Designing a minibinder for a PadR family regulator

The target is a PadR family transcriptional regulator from Barrientosiimonas.

Target sequence: MPSAEPLPVSDLGGALLGLLARGPGTGYDLTRQMHRPVGYFWSAQHSQIYGELTRLEQDGLIRGRDVDGAGPRQSRRWSITSAGRRALHAFVTTPPPDRPTRSRLAVQAYSLWLADPDAARAMVQQVRRRHVELLADYAHEDAELGSPAVGDPEFGNAAALRMGVLGAEGMVAWCDWVLEALERG

Starting binder: MSTRAEMIELARMMARDFWAAYDPNDDPNDPDNPMAPFLPPGGAVPSYEELYARLARAFLREVDEEQARQ

In silico complex, binder last:
């Protein structure tokens, strides 16, 4: 009996289903794709990726087929199922939960008044350098994407990248505000 | 309930995929190369059995590290 209600998926499951909705792939293909556009915004260990693929298959959201190769070992190619597409659609259209995120940097910032000013400056300068480097990586990716139409899968890449850019720009601005305050003394 | 047997099976699945996709012309230092952390030093081409063993050890370390954080 078909279910009208799609199964809920984890954030990693949603990411993997999103990649497979663009085309089938092996776990290797998915691992590489996670590093490119999604890796700037999502990090998962290889074991977590492969564990989630197993769970998605057990839930009927993806289907695997062994692909013949040279020699005695075969790879497994995954495809999204119709149930997987329904679950992905529900995942995409459900507002994310209102859970507060914890930021170590915010916790550190709350107590910066306790720190040696030179140590505080060095720490914030390192945070700034990392985000400036991230912005350079984002600019390279943005140039490759151009301006994809909303209906194109690459719009998803551009949308996620834009979120990353604005976040990193905000972080650099915050660092500059702190560094200027530390300089005035 | 993440067991050692489950991690060994996941490592086997990954070894299959990675062995089938392995391209010695890929740059092992490319950060987008998911094989790079599991390649032997000096760029030697691993056997399937060596790749599987390296992956299994890495995944079992994750189990050990997670249990230690309890």

Every structure and binding outcome here comes from prediction, not measurement.

1. Q: Does Met7→Lys + Met13→Leu + Phe59→Arg weaken the starting binder's predicted binding? A: Yes, greatly, so the start remains the incumbent, the design on which candidates are built. Leu13 keeps target Tyr50, but Lys7 only grazes target Ser47, and Arg59 loses target His46. Charged side chains may suit this patch poorly, though no single mutation can be blamed.

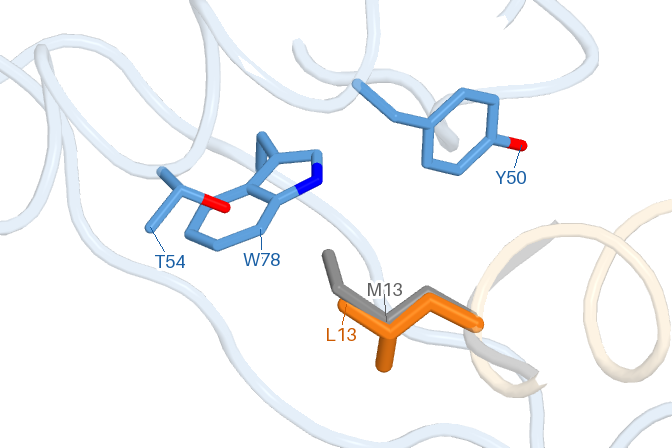
Met13→Leu near target Tyr50, Thr54 and Trp78, with the old side chain gray, the new one orange and target residues blue. Each close-up shows one of several predicted models, with close polar atoms joined by dashes; the text follows the consensus of the predictions, so the two can differ.

2. Q: Is Asp17→Phe + Ala21→Ser + Pro34→Val expected to strengthen binding? A: No, predicted binding is far weaker. In the incumbent, Asp17 in helix 1 hydrogen-bonds to target Tyr50 and the backbone of target Gly27 and Arg76, while Ala21 and Pro34 lie against target Tyr28. Phenylalanine cannot form those bonds, but the candidate cannot be placed reliably, leaving the cause uncertain.

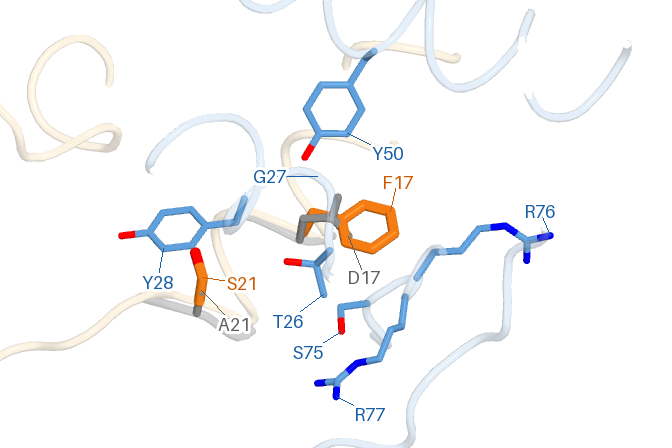
Asp17→Phe + Ala21→Ser, overlaid on the incumbent's pose near target Gly27, Tyr28, Tyr50 and Arg76.

3. Q: In which direction does Asp17→Asn push predicted binding? A: Sharply downward. Asparagine keeps the size but replaces the carboxylate with a neutral amide, and no dependable binding arrangement emerges. At this length, an amide may be a poor match for the target's hydrogen-bond donors.

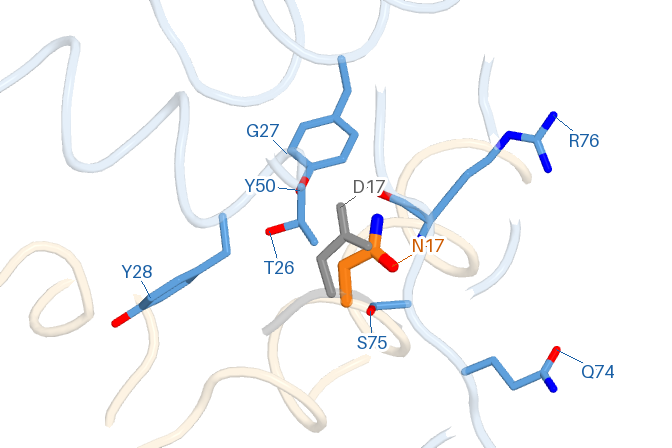
Asp17→Asn, overlaid on the incumbent's pose near target Gly27, Tyr50 and Arg76.

4. Q: What does Met13→Val do to predicted affinity? A: Leaves it about unchanged, and the incumbent stays. Valine rests against target Tyr50 as methionine does, and binder Trp19 gains contact with target Arg73. A smaller hydrophobic side chain seems sufficient here.

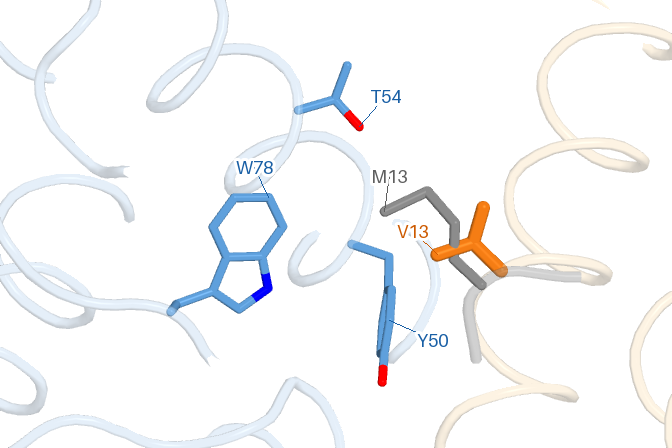
Met13→Val near target Tyr50, Thr54 and Trp78.

5. Q: Does Met1→Lys + Arg16→Met + Tyr48→Phe make for weaker modelled binding? A: No, it is about the same. Position 1 has no lasting contact either way. Met16 still touches target Gln74 but gives up the hydrogen bond to its backbone and the salt bridge to target Asp66, while Phe48 leaves target Arg73. Those contacts appear dispensable, or are offset by a new bond from binder Asp17 to target Ser75.

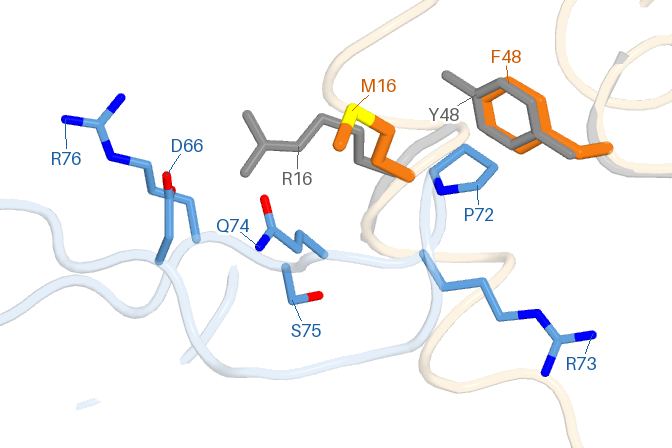
Arg16→Met + Tyr48→Phe near target Asp66, Arg73 and Gln74.

6. Q: Is Asn33→Val likely to strengthen binding? A: No, it is predicted to be neutral. Either side chain at this loop position merely brushes target Tyr28. The backbone of binder Pro31 gains a hydrogen bond to target His35, without evident benefit.

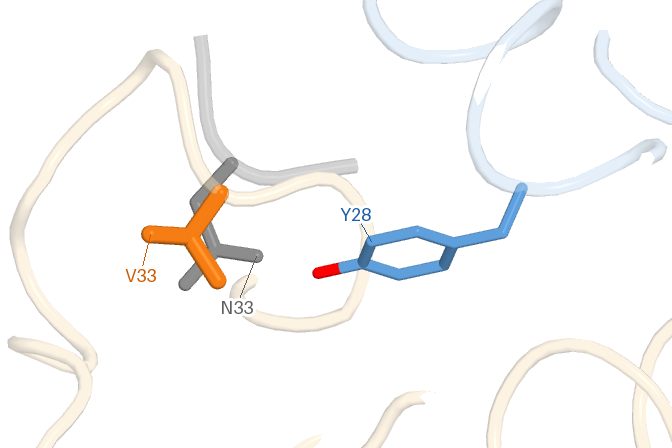
Asn33→Val beside target Tyr28.

7. Q: Which way does Arg16→Leu + Met35→Leu + Tyr48→Phe move computed binding? A: Hardly anywhere. Leu16 trades target Asp66 and Gln74 for target Arg73, which Phe48 also touches, and Leu35 loses a faint contact with target Tyr28. Binder Asp17 switches one bond from target Arg76 to Ser75. Again the salt bridge looks optional.

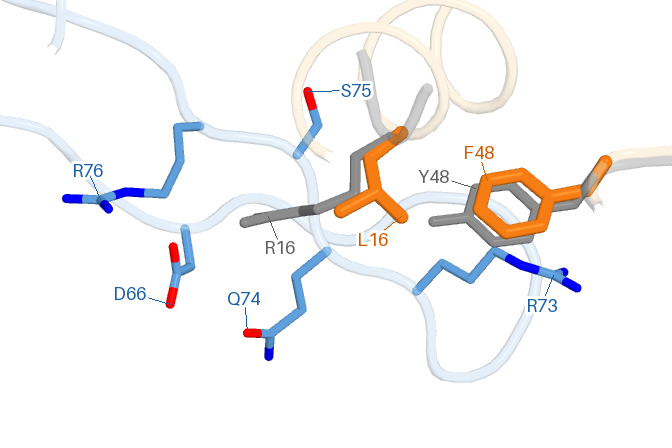
Arg16→Leu + Tyr48→Phe near target Asp66, Arg73 and Gln74.

8. Q: What does Met14→Leu do to predicted affinity? A: Lowers it greatly. Both side chains reach from helix 1 to target His46 and Tyr50, so the contacts do not explain the drop. Perhaps flexible methionine fits against these rings in a way that branched leucine cannot.

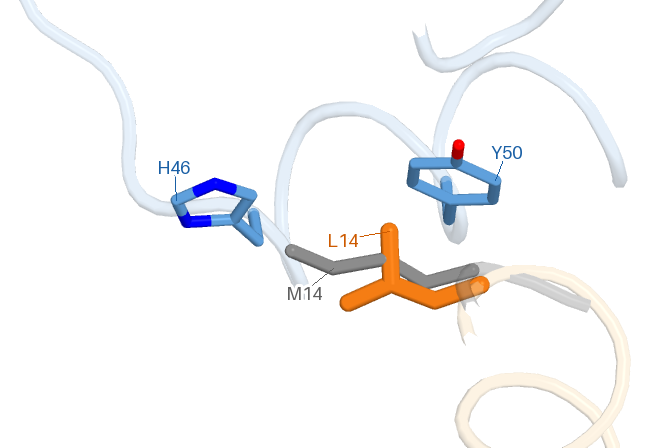
Met14→Leu beside target His46 and Tyr50.

9. Q: Does Asp32→Glu + Phe38→His + Glu62→Leu weaken predicted binding? A: No, it holds roughly steady. Glu32 loses the salt bridge to target Arg36, and His38 replaces packing against target His46 with a hydrogen bond. Leu62 keeps target Gln45 but cannot hydrogen-bond to target Ser47. These positions seem tolerant, although opposing effects could cancel.

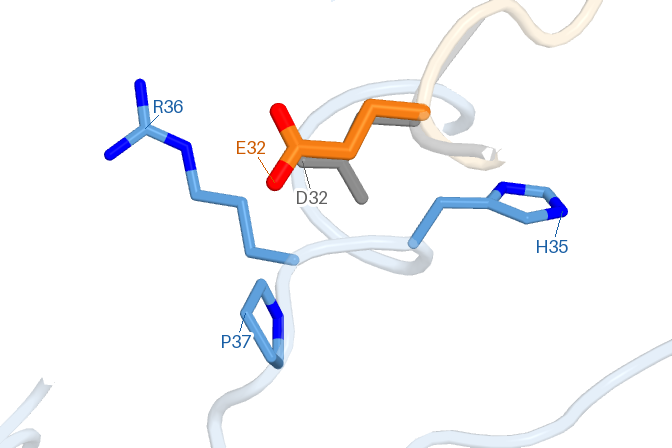
Asp32→Glu near target His35, Arg36 and Pro37.

10. Q: Is Asn33→Gln expected to strengthen binding? A: No, the prediction is about level. The longer amide reaches target Tyr28 for a hydrogen bond, and binder Trp19 gains packing and a backbone bond with target Arg73. The new bonds may do little more than replace bonds to water.

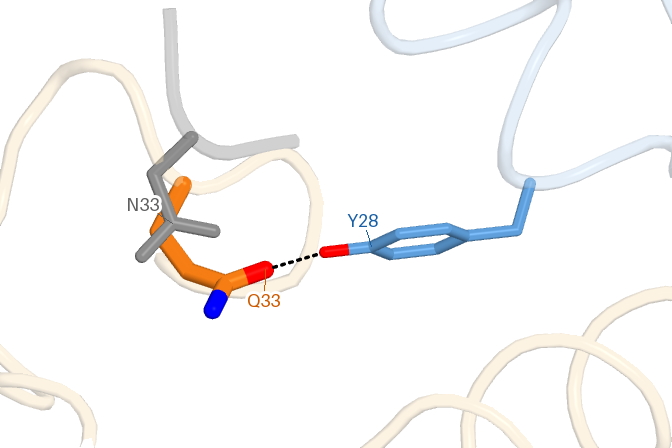
Asn33→Gln beside target Tyr28.

11. Q: In which direction does Asp17→Gln push modelled binding? A: It stays about where it is. Gln17 loses aspartate's hydrogen bonds, and helix 1 rearranges its contacts: Met7 and Leu10 lose their packing, while Met14, Phe18 and Ala20 gain target Ser47, His46 and Arg73, respectively. This repacking may compensate, so the result for asparagine cannot simply mean that a charge is required.

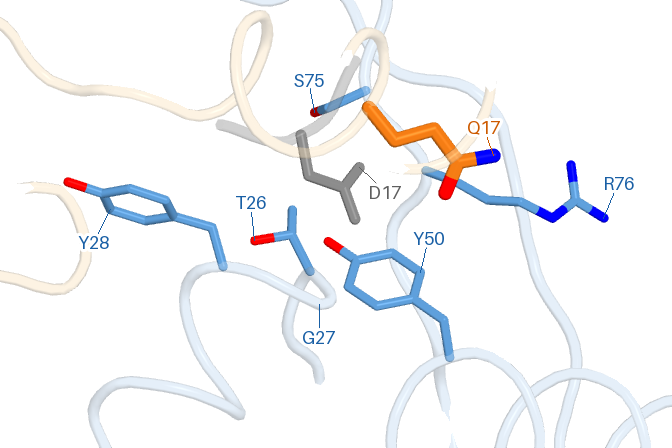
Asp17→Gln near target Gly27, Tyr50, Ser75 and Arg76.

12. Q: What does Leu10→Val + Tyr48→Trp + Glu62→Arg do to computed affinity? A: Lowers it steeply. In the incumbent, still the starting design, Leu10 covers target Tyr50 and Gly51, Tyr48 meets target Arg73, and Glu62 bonds to target Ser47. The candidate has no trustworthy placement, so shorter reach, added bulk and reversed charge all remain possible causes.

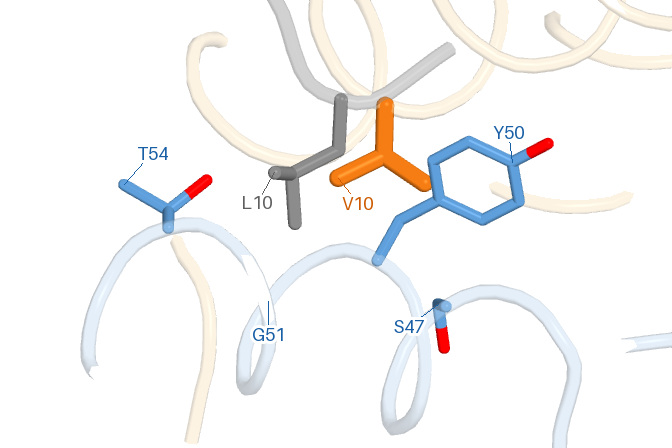
Leu10→Val near target Ser47, Tyr50, Gly51 and Thr54.

13. Q: Does Arg16→Ala + Ala20→Phe + Tyr48→Phe make this a weaker binder? A: No, it is predicted to be stronger, and becomes the incumbent. Where Ala20 only skims target Ser75, Phe20 lies against target Asp68, Gly69 and Arg73. Ala16 gives up the salt bridge and joins Phe48 on target Arg73, while binder Arg12 gains packing and a hydrogen bond to the backbone of target Pro72. The ring at position 20 plausibly helps by covering this target loop, but it is never tested alone.

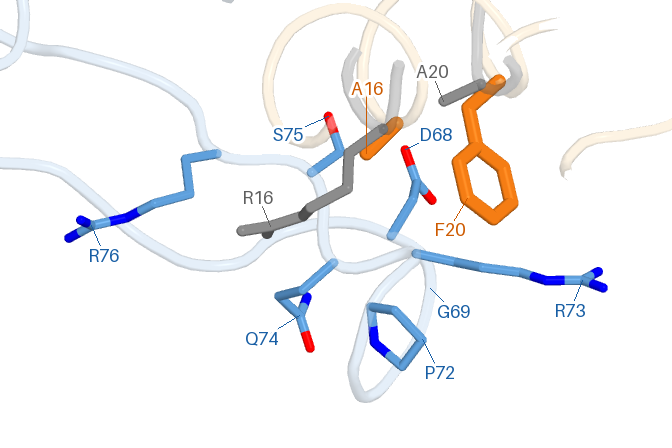
Arg16→Ala + Ala20→Phe near target Asp68, Gly69, Pro72 and Arg73.

14. Q: Is Met7→Val + Arg12→Leu + Phe20→Asn likely to strengthen the new incumbent's binding? A: No, it is predicted to weaken it, and is not kept. Val7 loses target Ser47, Leu12 trades target Pro72 for Arg73, and binder Glu49 loses its salt bridge to that arginine. Asn20 hydrogen-bonds to target Ser75 and the backbone of target Ala70, Gly71 and Arg73, apparently without repaying the combined losses.

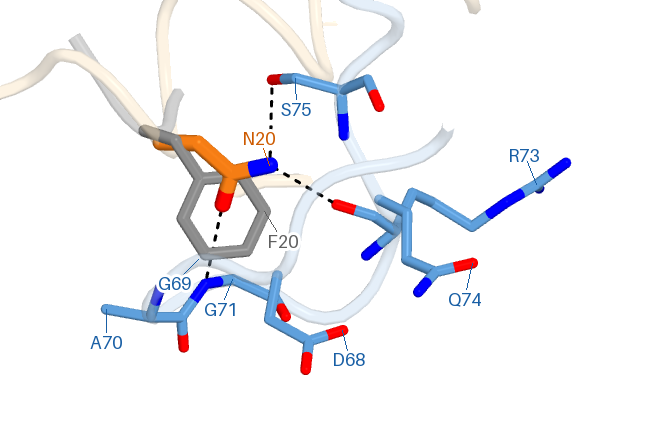
Phe20→Asn near target Gly69, Ala70, Gly71, Arg73 and Ser75.

15. Q: In which direction does Leu55→Ile push predicted binding? A: Upward, and the candidate becomes the incumbent. Neither side chain at this helix 2 position touches the target consistently, so contacts do not explain the gain. An effect on the binder's own packing is possible.

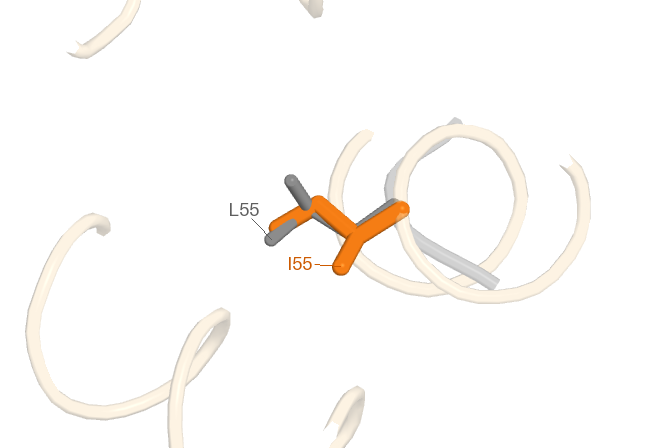
Leu55→Ile, with no target residue close enough to draw.

The best design carries Arg16→Ala + Ala20→Phe + Tyr48→Phe + Leu55→Ile. It is predicted to bind far better than the start, through a confidently modelled interface.

Final binder: MSTRAEMIELARMMAADFWFAYDPNDDPNDPDNPMAPFLPPGGAVPSFEELYARIARAFLREVDEEQARQ

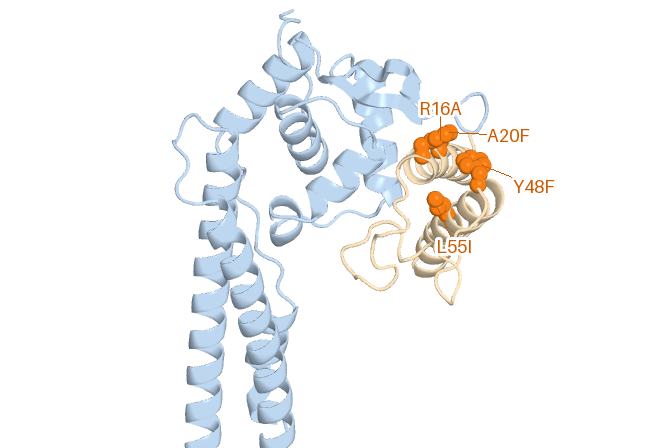
The final complex, with the target pale blue, the binder pale orange and side chains that differ from the start as orange spheres.

The predictions favor a binder helix that surrounds target Tyr50 with hydrophobic side chains: Leu10, methionine or valine at 13, and Met14, which also meets target His46. Binder Asp17 supplies hydrogen bonds, although glutamine is tolerated. Binder Phe18, Ala21 and Pro34 cover target Tyr28, while Met7 and Phe59 offer uncharged surfaces to target Ser47. At the target's Arg73 loop, the favored combination is a small Ala16 with aromatic Phe20 and Phe48, accompanied by Arg12 and Glu49. Away from the interface, isoleucine is preferred to leucine at binder position 55.

The predictions argue against Met14→Leu and Asp17→Asn, however conservative they look. They also caution against positive charges at binder positions 7, 59 and 62, though these are tested only in combinations. Extra hydrogen bonds from the binder's loop bring no clear predicted gain.